Designing a nanobody against a YCII-related domain-containing protein

The target is a YCII-related domain-containing protein from Actinomycetes, or possibly one domain of it: MREWWFTLYPEARPTAEQSDRFCGSDVLASGEIGWEQDPNGVCFPCTVAAPSLEDAVTWAAHRLRQETGVHIARVEIEMKMFD

The starting binder is a 121-residue nanobody: QVQLVESGGGLVQAGGSLRLSCAASGFTGRVWRMEWYRQAPGKEREGVAAIHGSGHGTRYADSVKGRFTISRDNAKNTVYLQMNSLKPEDTAVYYCNVVIRVTVDIRESYWGQGTQVTVSA

The site consists largely of strands, where the target presents Trp5, Tyr9 and Pro45 alongside acidic Glu36, Asp38 and Glu76. Target loops add Asn40 and Glu78, and a helix adds Met81 and Phe82.

Numbering is sequential along each chain, and residues below belong to the binder unless assigned to the target. Each variant is compared with the parent, the best design so far. All structures and substitution effects are inferred from computational predictions, not measured.

1. Problem: In CDR3, Arg101 forms salt bridges with target Glu36 and Asp38, Thr103 grazes the site, and Val104 nestles against target Gln37, Asp38 and Asn40 through Cys43. What follows from Arg101 to Tyr, Thr103 to Pro and Val104 to Ile? Solution: Predicted affinity decreases sharply, and no reliable binding pose emerges. Lost charge, a constrained backbone or extra bulk could each be responsible.

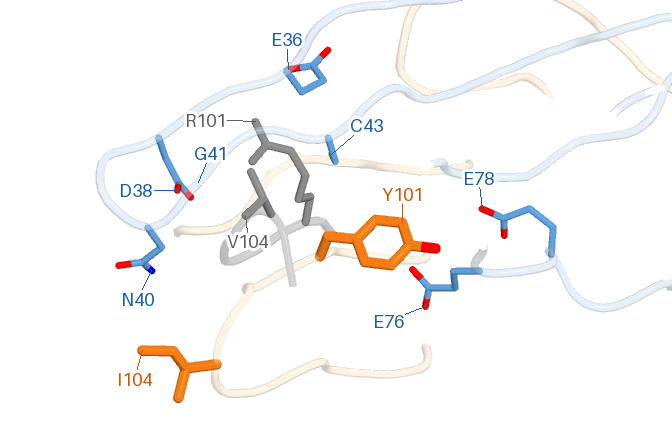
Val104 to Ile and Arg101 to Tyr are overlaid on the parent's pose, with old side chains gray, new ones orange, and target residues, including Glu36, Asp38 and Cys43, blue. Throughout, dashed lines are the polar contacts of just the one model drawn; only those that persist from model to model count as bonds in the text.

2. Problem: Besides its packing, Val104 makes backbone hydrogen bonds to target Tyr9 and Asp38. What does Val104 to Ser do? Solution: It is computed to be highly unfavorable, leaving the binder's placement uncertain. Serine has the same backbone groups, so the likely loss is valine's nonpolar packing.

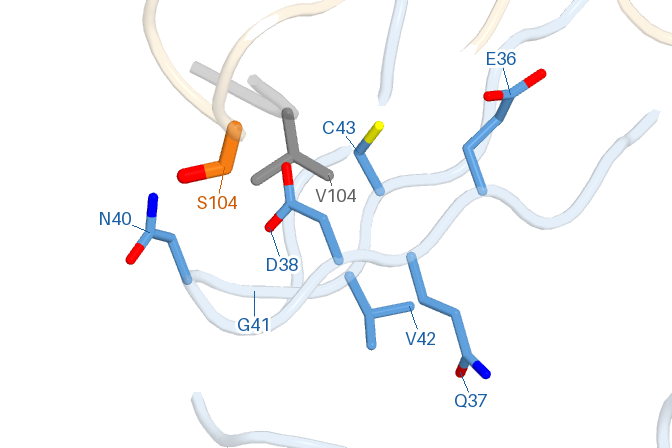
Val104 to Ser is shown with target Gln37, Asp38 and Asn40 through Cys43.

3. Problem: Asp105 forms a salt bridge with target Arg74. How does Asp105 to Asn fare? Solution: Predicted affinity is essentially unchanged, and the parent stays. Neutral asparagine only brushes target Tyr9, Asn40 and Arg74, suggesting that the bridge contributes little.

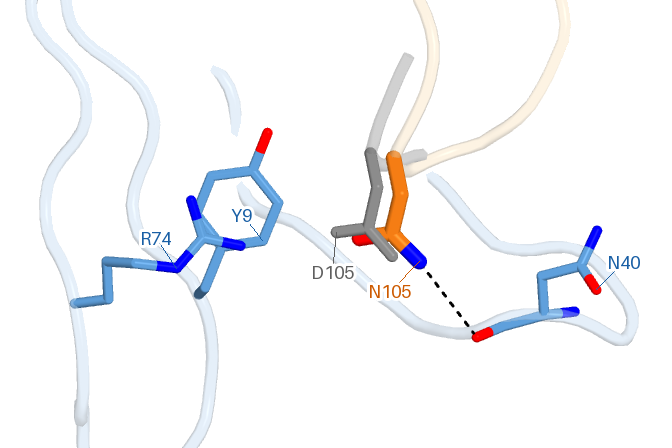
Asp105 to Asn is shown with target Tyr9, Asn40 and Arg74.

4. Problem: Arg107 in CDR3 hydrogen-bonds to target Tyr9 and pairs with target Glu76. What comes of Arg107 to Lys? Solution: The substitution is computed to be neutral and is not kept. Lysine bridges to target Glu76 and Glu78, while Arg101 picks up a hydrogen bond to target Tyr9. Either positive side chain seems to suit this acidic patch.

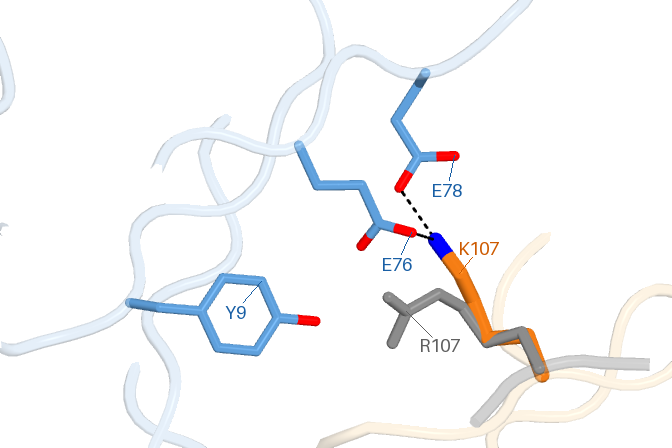
Arg107 to Lys is shown with target Tyr9, Glu76 and Glu78.

5. Problem: Thr28 in CDR1 has no consistent contact, His52 in CDR2 rests on target Trp5 and Thr47, and Arg101 pairs with target Glu36 and Asp38. What about Thr28 to Ser, His52 to Met and Arg101 to Gln? Solution: Predicted affinity decreases greatly. Without a dependable pose, contacts cannot tell us which substitution is responsible.

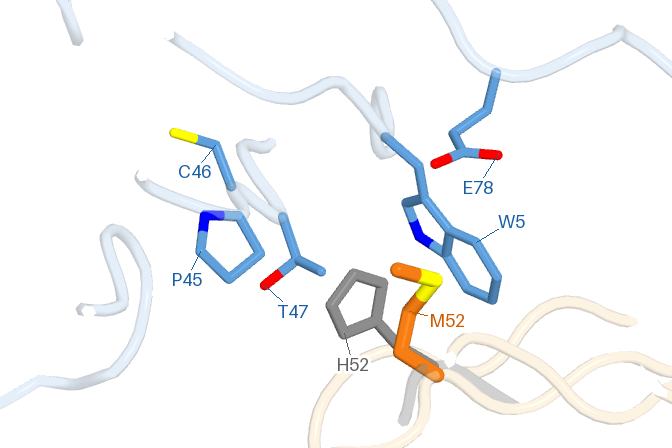
His52 to Met is overlaid on the parent's pose near target Trp5, Thr47 and Glu78.

6. Problem: Framework Gly47 lightly contacts target Met81 and Phe82. What is the effect of Gly47 to Leu? Solution: It is computed to be very unfavorable, and the complex has no trustworthy arrangement. There may be too little room beside the target helix for a large side chain.

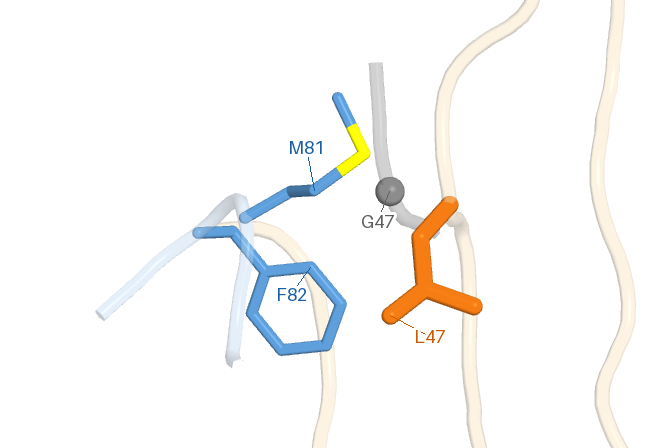
Gly47 to Leu is shown with target Met81 and Phe82.

7. Problem: Arg30 in CDR1 forms a salt bridge with target Glu36, while Gly47 and Thr103 skim the surface. How do Arg30 to Pro, Gly47 to Arg and Thr103 to Ile fare together? Solution: Predicted affinity decreases steeply, and the binder cannot be placed reliably. A lost bridge, a distorted loop and crowding at position 47 are plausible causes that this variant cannot separate.

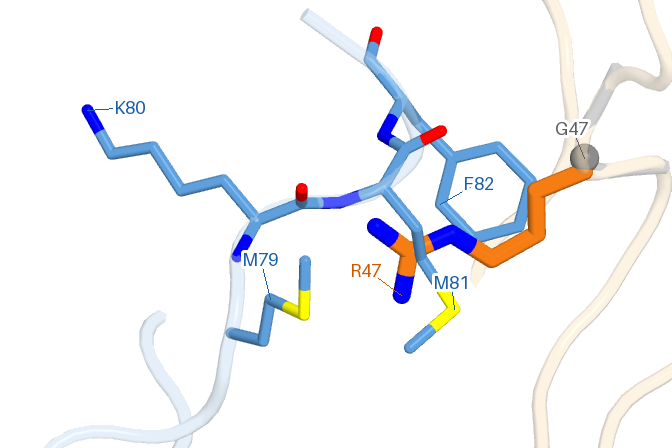
Gly47 to Arg is overlaid on the parent's pose near target Met79 through Phe82.

8. Problem: Ser54 in CDR2 makes no lasting contact with the target. What does Ser54 to Val do? Solution: Predicted affinity increases, and this variant becomes the parent. Valine packs against target Glu36 and Pro45, probably covering the proline ring and the glutamate's carbon chain better than small, polar serine can.

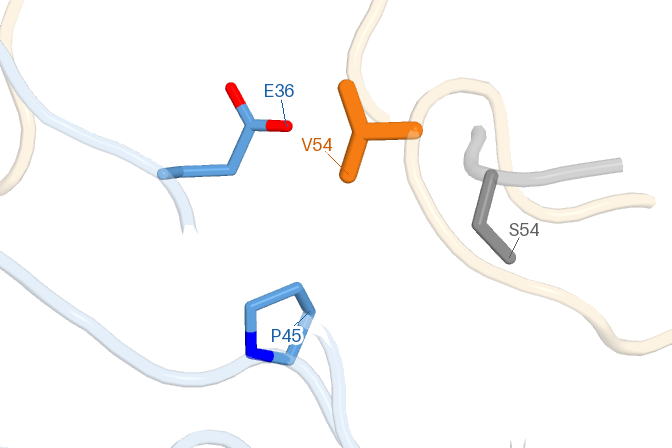
Ser54 to Val is shown with target Glu36 and Pro45.

9. Problem: In this parent, Ala50 of CDR2 sits against target Trp5 and Met79. What follows from Ala50 to Leu? Solution: The substitution is computed to be unfavorable. Leucine contacts target Trp5, Met81 and Phe82, but Trp32 in CDR1 loses its packing against target Glu36. The extra bulk may shift the binder, even though its chemistry matches this nonpolar patch.

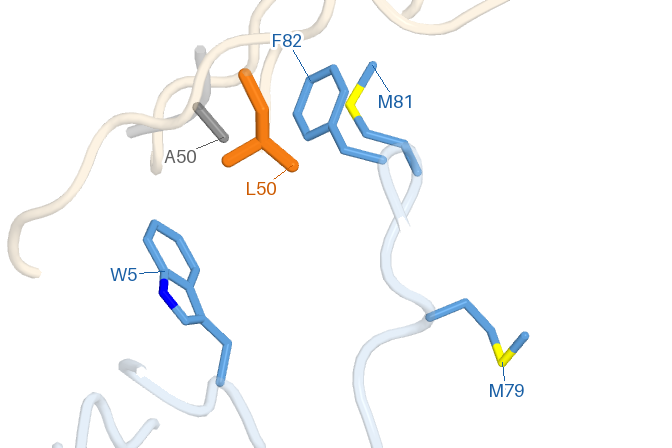
Ala50 to Leu is shown with target Trp5, Met79, Met81 and Phe82.

10. Problem: Arg101 now bridges to target Glu36. What happens with Arg101 to Ser? Solution: Predicted affinity holds about level, so the parent stays. Serine has no stable contact, while Trp32 gains packing against target Thr7. The bridge is apparently dispensable, or the new packing offsets its loss.

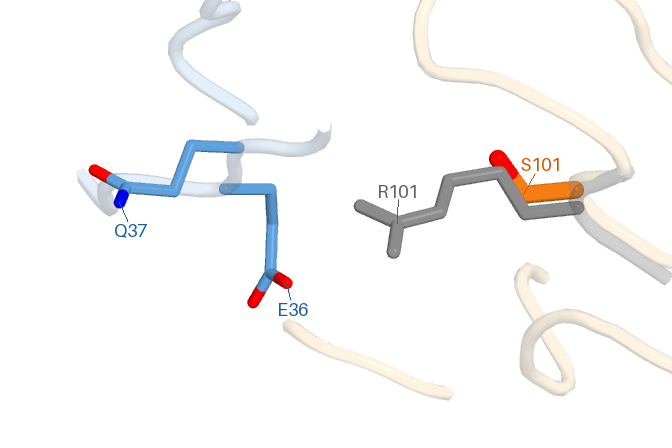
Arg101 to Ser is shown with target Glu36 and Gln37.

11. Problem: Gly47 still grazes target Met81 and Phe82. What does Gly47 to Arg do by itself? Solution: Predicted affinity decreases. Arginine lies against both residues, but framework Tyr37 loses its contact with target Met81. As with leucine here, a large side chain seems to disturb the existing fit.

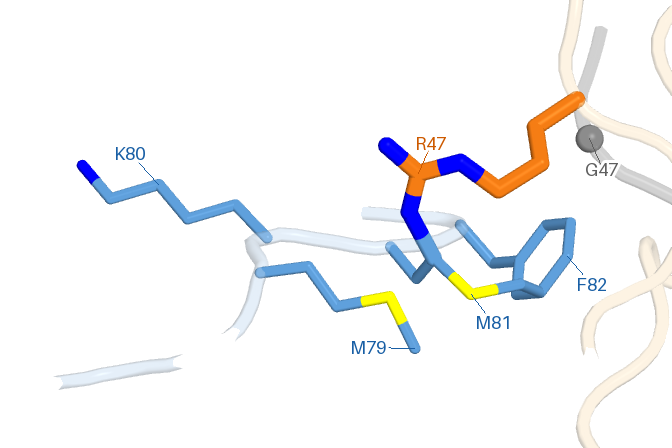
Gly47 to Arg is shown with target Met79 through Phe82.

12. Problem: His52 leans on target Trp5. How does His52 to Arg fare? Solution: It is computed to be favorable and joins Val54 in the new parent. Arginine retains that packing, hydrogen-bonds to target Thr47 and the backbone of target Cys46, and forms a salt bridge with target Glu78. Its length and charged tip probably let it reach partners that histidine cannot. Meanwhile, Trp32 trades packing against target Glu36 for target Thr7.

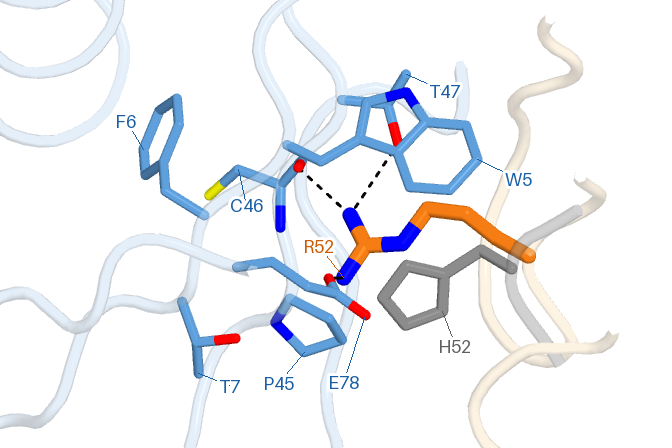
His52 to Arg is shown with target Trp5, Cys46, Thr47 and Glu78.

13. Problem: Thr103 brushes target Asp38 and Asn40, Asp105 pairs with target Arg74, and Arg107 engages target Tyr9 and Glu76. What comes of Thr103 to Val, Asp105 to Gly and Arg107 to Lys? Solution: Predicted affinity increases, and all three are carried forward. Val103 packs against target Asn40, Gly105 gives up the salt bridge, and Lys107 keeps arginine's partners. Val104 shifts a backbone hydrogen bond from target Tyr9 to target Asn40 and packs against that tyrosine, while Trp32 regains target Glu36. Added packing and glycine's flexibility may help the loop settle, but no single substitution can be credited.

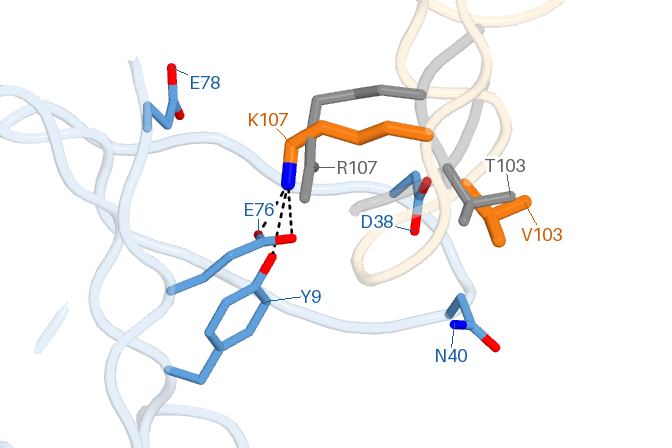
Arg107 to Lys and Thr103 to Val are shown with target Tyr9, Asn40 and Glu76.

14. Problem: Ile106 in CDR3 has no persistent target contact. What is the effect of Ile106 to Val? Solution: It is computed to be neutral, and the parent is retained. Valine likewise finds no partner, so the trimmed carbon probably matters little to the interface.

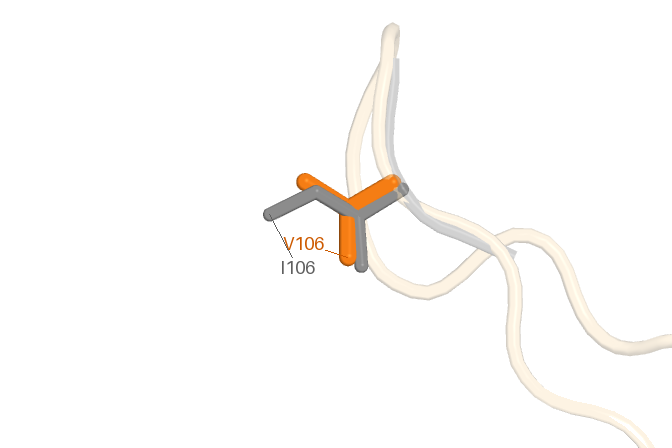
Ile106 to Val is shown with no target residue near enough to draw.

15. Problem: Val104 packs against target Tyr9, Gln37, Asp38 and Gly41 through Cys43, with backbone hydrogen bonds to target Asp38 and Asn40. What about Val104 to Tyr? Solution: Predicted affinity decreases. Tyrosine keeps much of the packing and hydrogen-bonds to the backbone of target Val42, but loses valine's backbone bonds. Trp32 and Arg101 also lose target Glu36, and Ala50 loses target Met79, suggesting that the large ring displaces the binder.

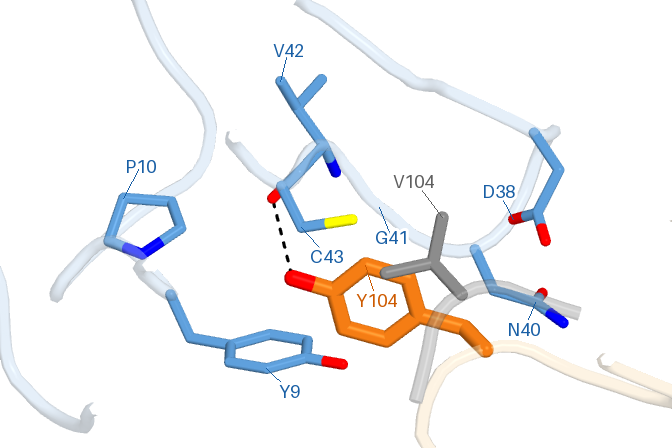
Val104 to Tyr is shown with target Tyr9, Asp38 and Asn40 through Cys43.

16. Problem: Ala50 contacts target Trp5 and Met79, Val54 covers target Glu36 and Pro45, and Gly105 skims target Tyr9 and Arg74. How do Ala50 to Ser, Val54 to Ile and Gly105 to Thr fare? Solution: The combination is computed to be strongly unfavorable. Ser50 loses target Met79, Ile54 keeps valine's partners, and Thr105 makes no consistent contact. Arg59 gains a hydrogen bond to the backbone of target Glu3, but Trp32, Arg101 and Val104 lose interactions with target Glu36, Asp38 and Asn40, respectively. Polarity at position 50, bulk at 54 or stiffness at 105 could contribute.

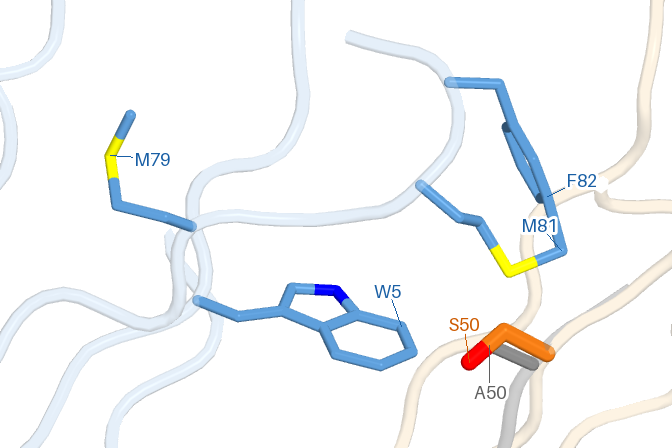
Ala50 to Ser is shown with target Trp5, Met79, Met81 and Phe82.

The best design overall is variant 13: QVQLVESGGGLVQAGGSLRLSCAASGFTGRVWRMEWYRQAPGKEREGVAAIRGVGHGTRYADSVKGRFTISRDNAKNTVYLQMNSLKPEDTAVYYCNVVIRVVVGIKESYWGQGTQVTVSA

It carries His52 to Arg, Ser54 to Val, Thr103 to Val, Asp105 to Gly and Arg107 to Lys. Its predicted affinity is far above the starting binder's, although confidence in the modelled interface is moderate.

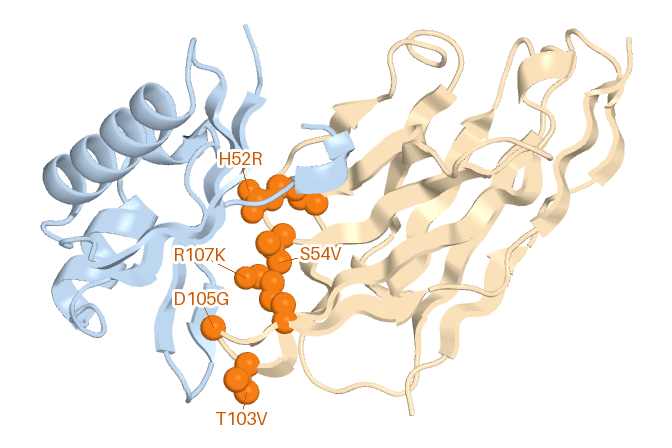
The final complex shows the target in pale blue and the binder in pale orange, with side chains that differ from the start as orange spheres.

Against this target, the predictions favor compact nonpolar packing combined with positive charges near the acidic residues. They prefer valine at 104 against the target segment around Gly41, valine at 54 over target Pro45, and arginine at 52 reaching from target Trp5 to target Glu78. Either lysine or arginine serves at 107, while Val103 and Gly105 are supported only in combination with Lys107. Trp32, Arg33, Tyr37 and Arg59 also line the interface, though alternatives are untested, and the salt bridges from positions 101 and 105 appear individually expendable. The predictions argue against enlarging Gly47 or Ala50, and against replacing Val104 with a small polar residue or a bulky aromatic one.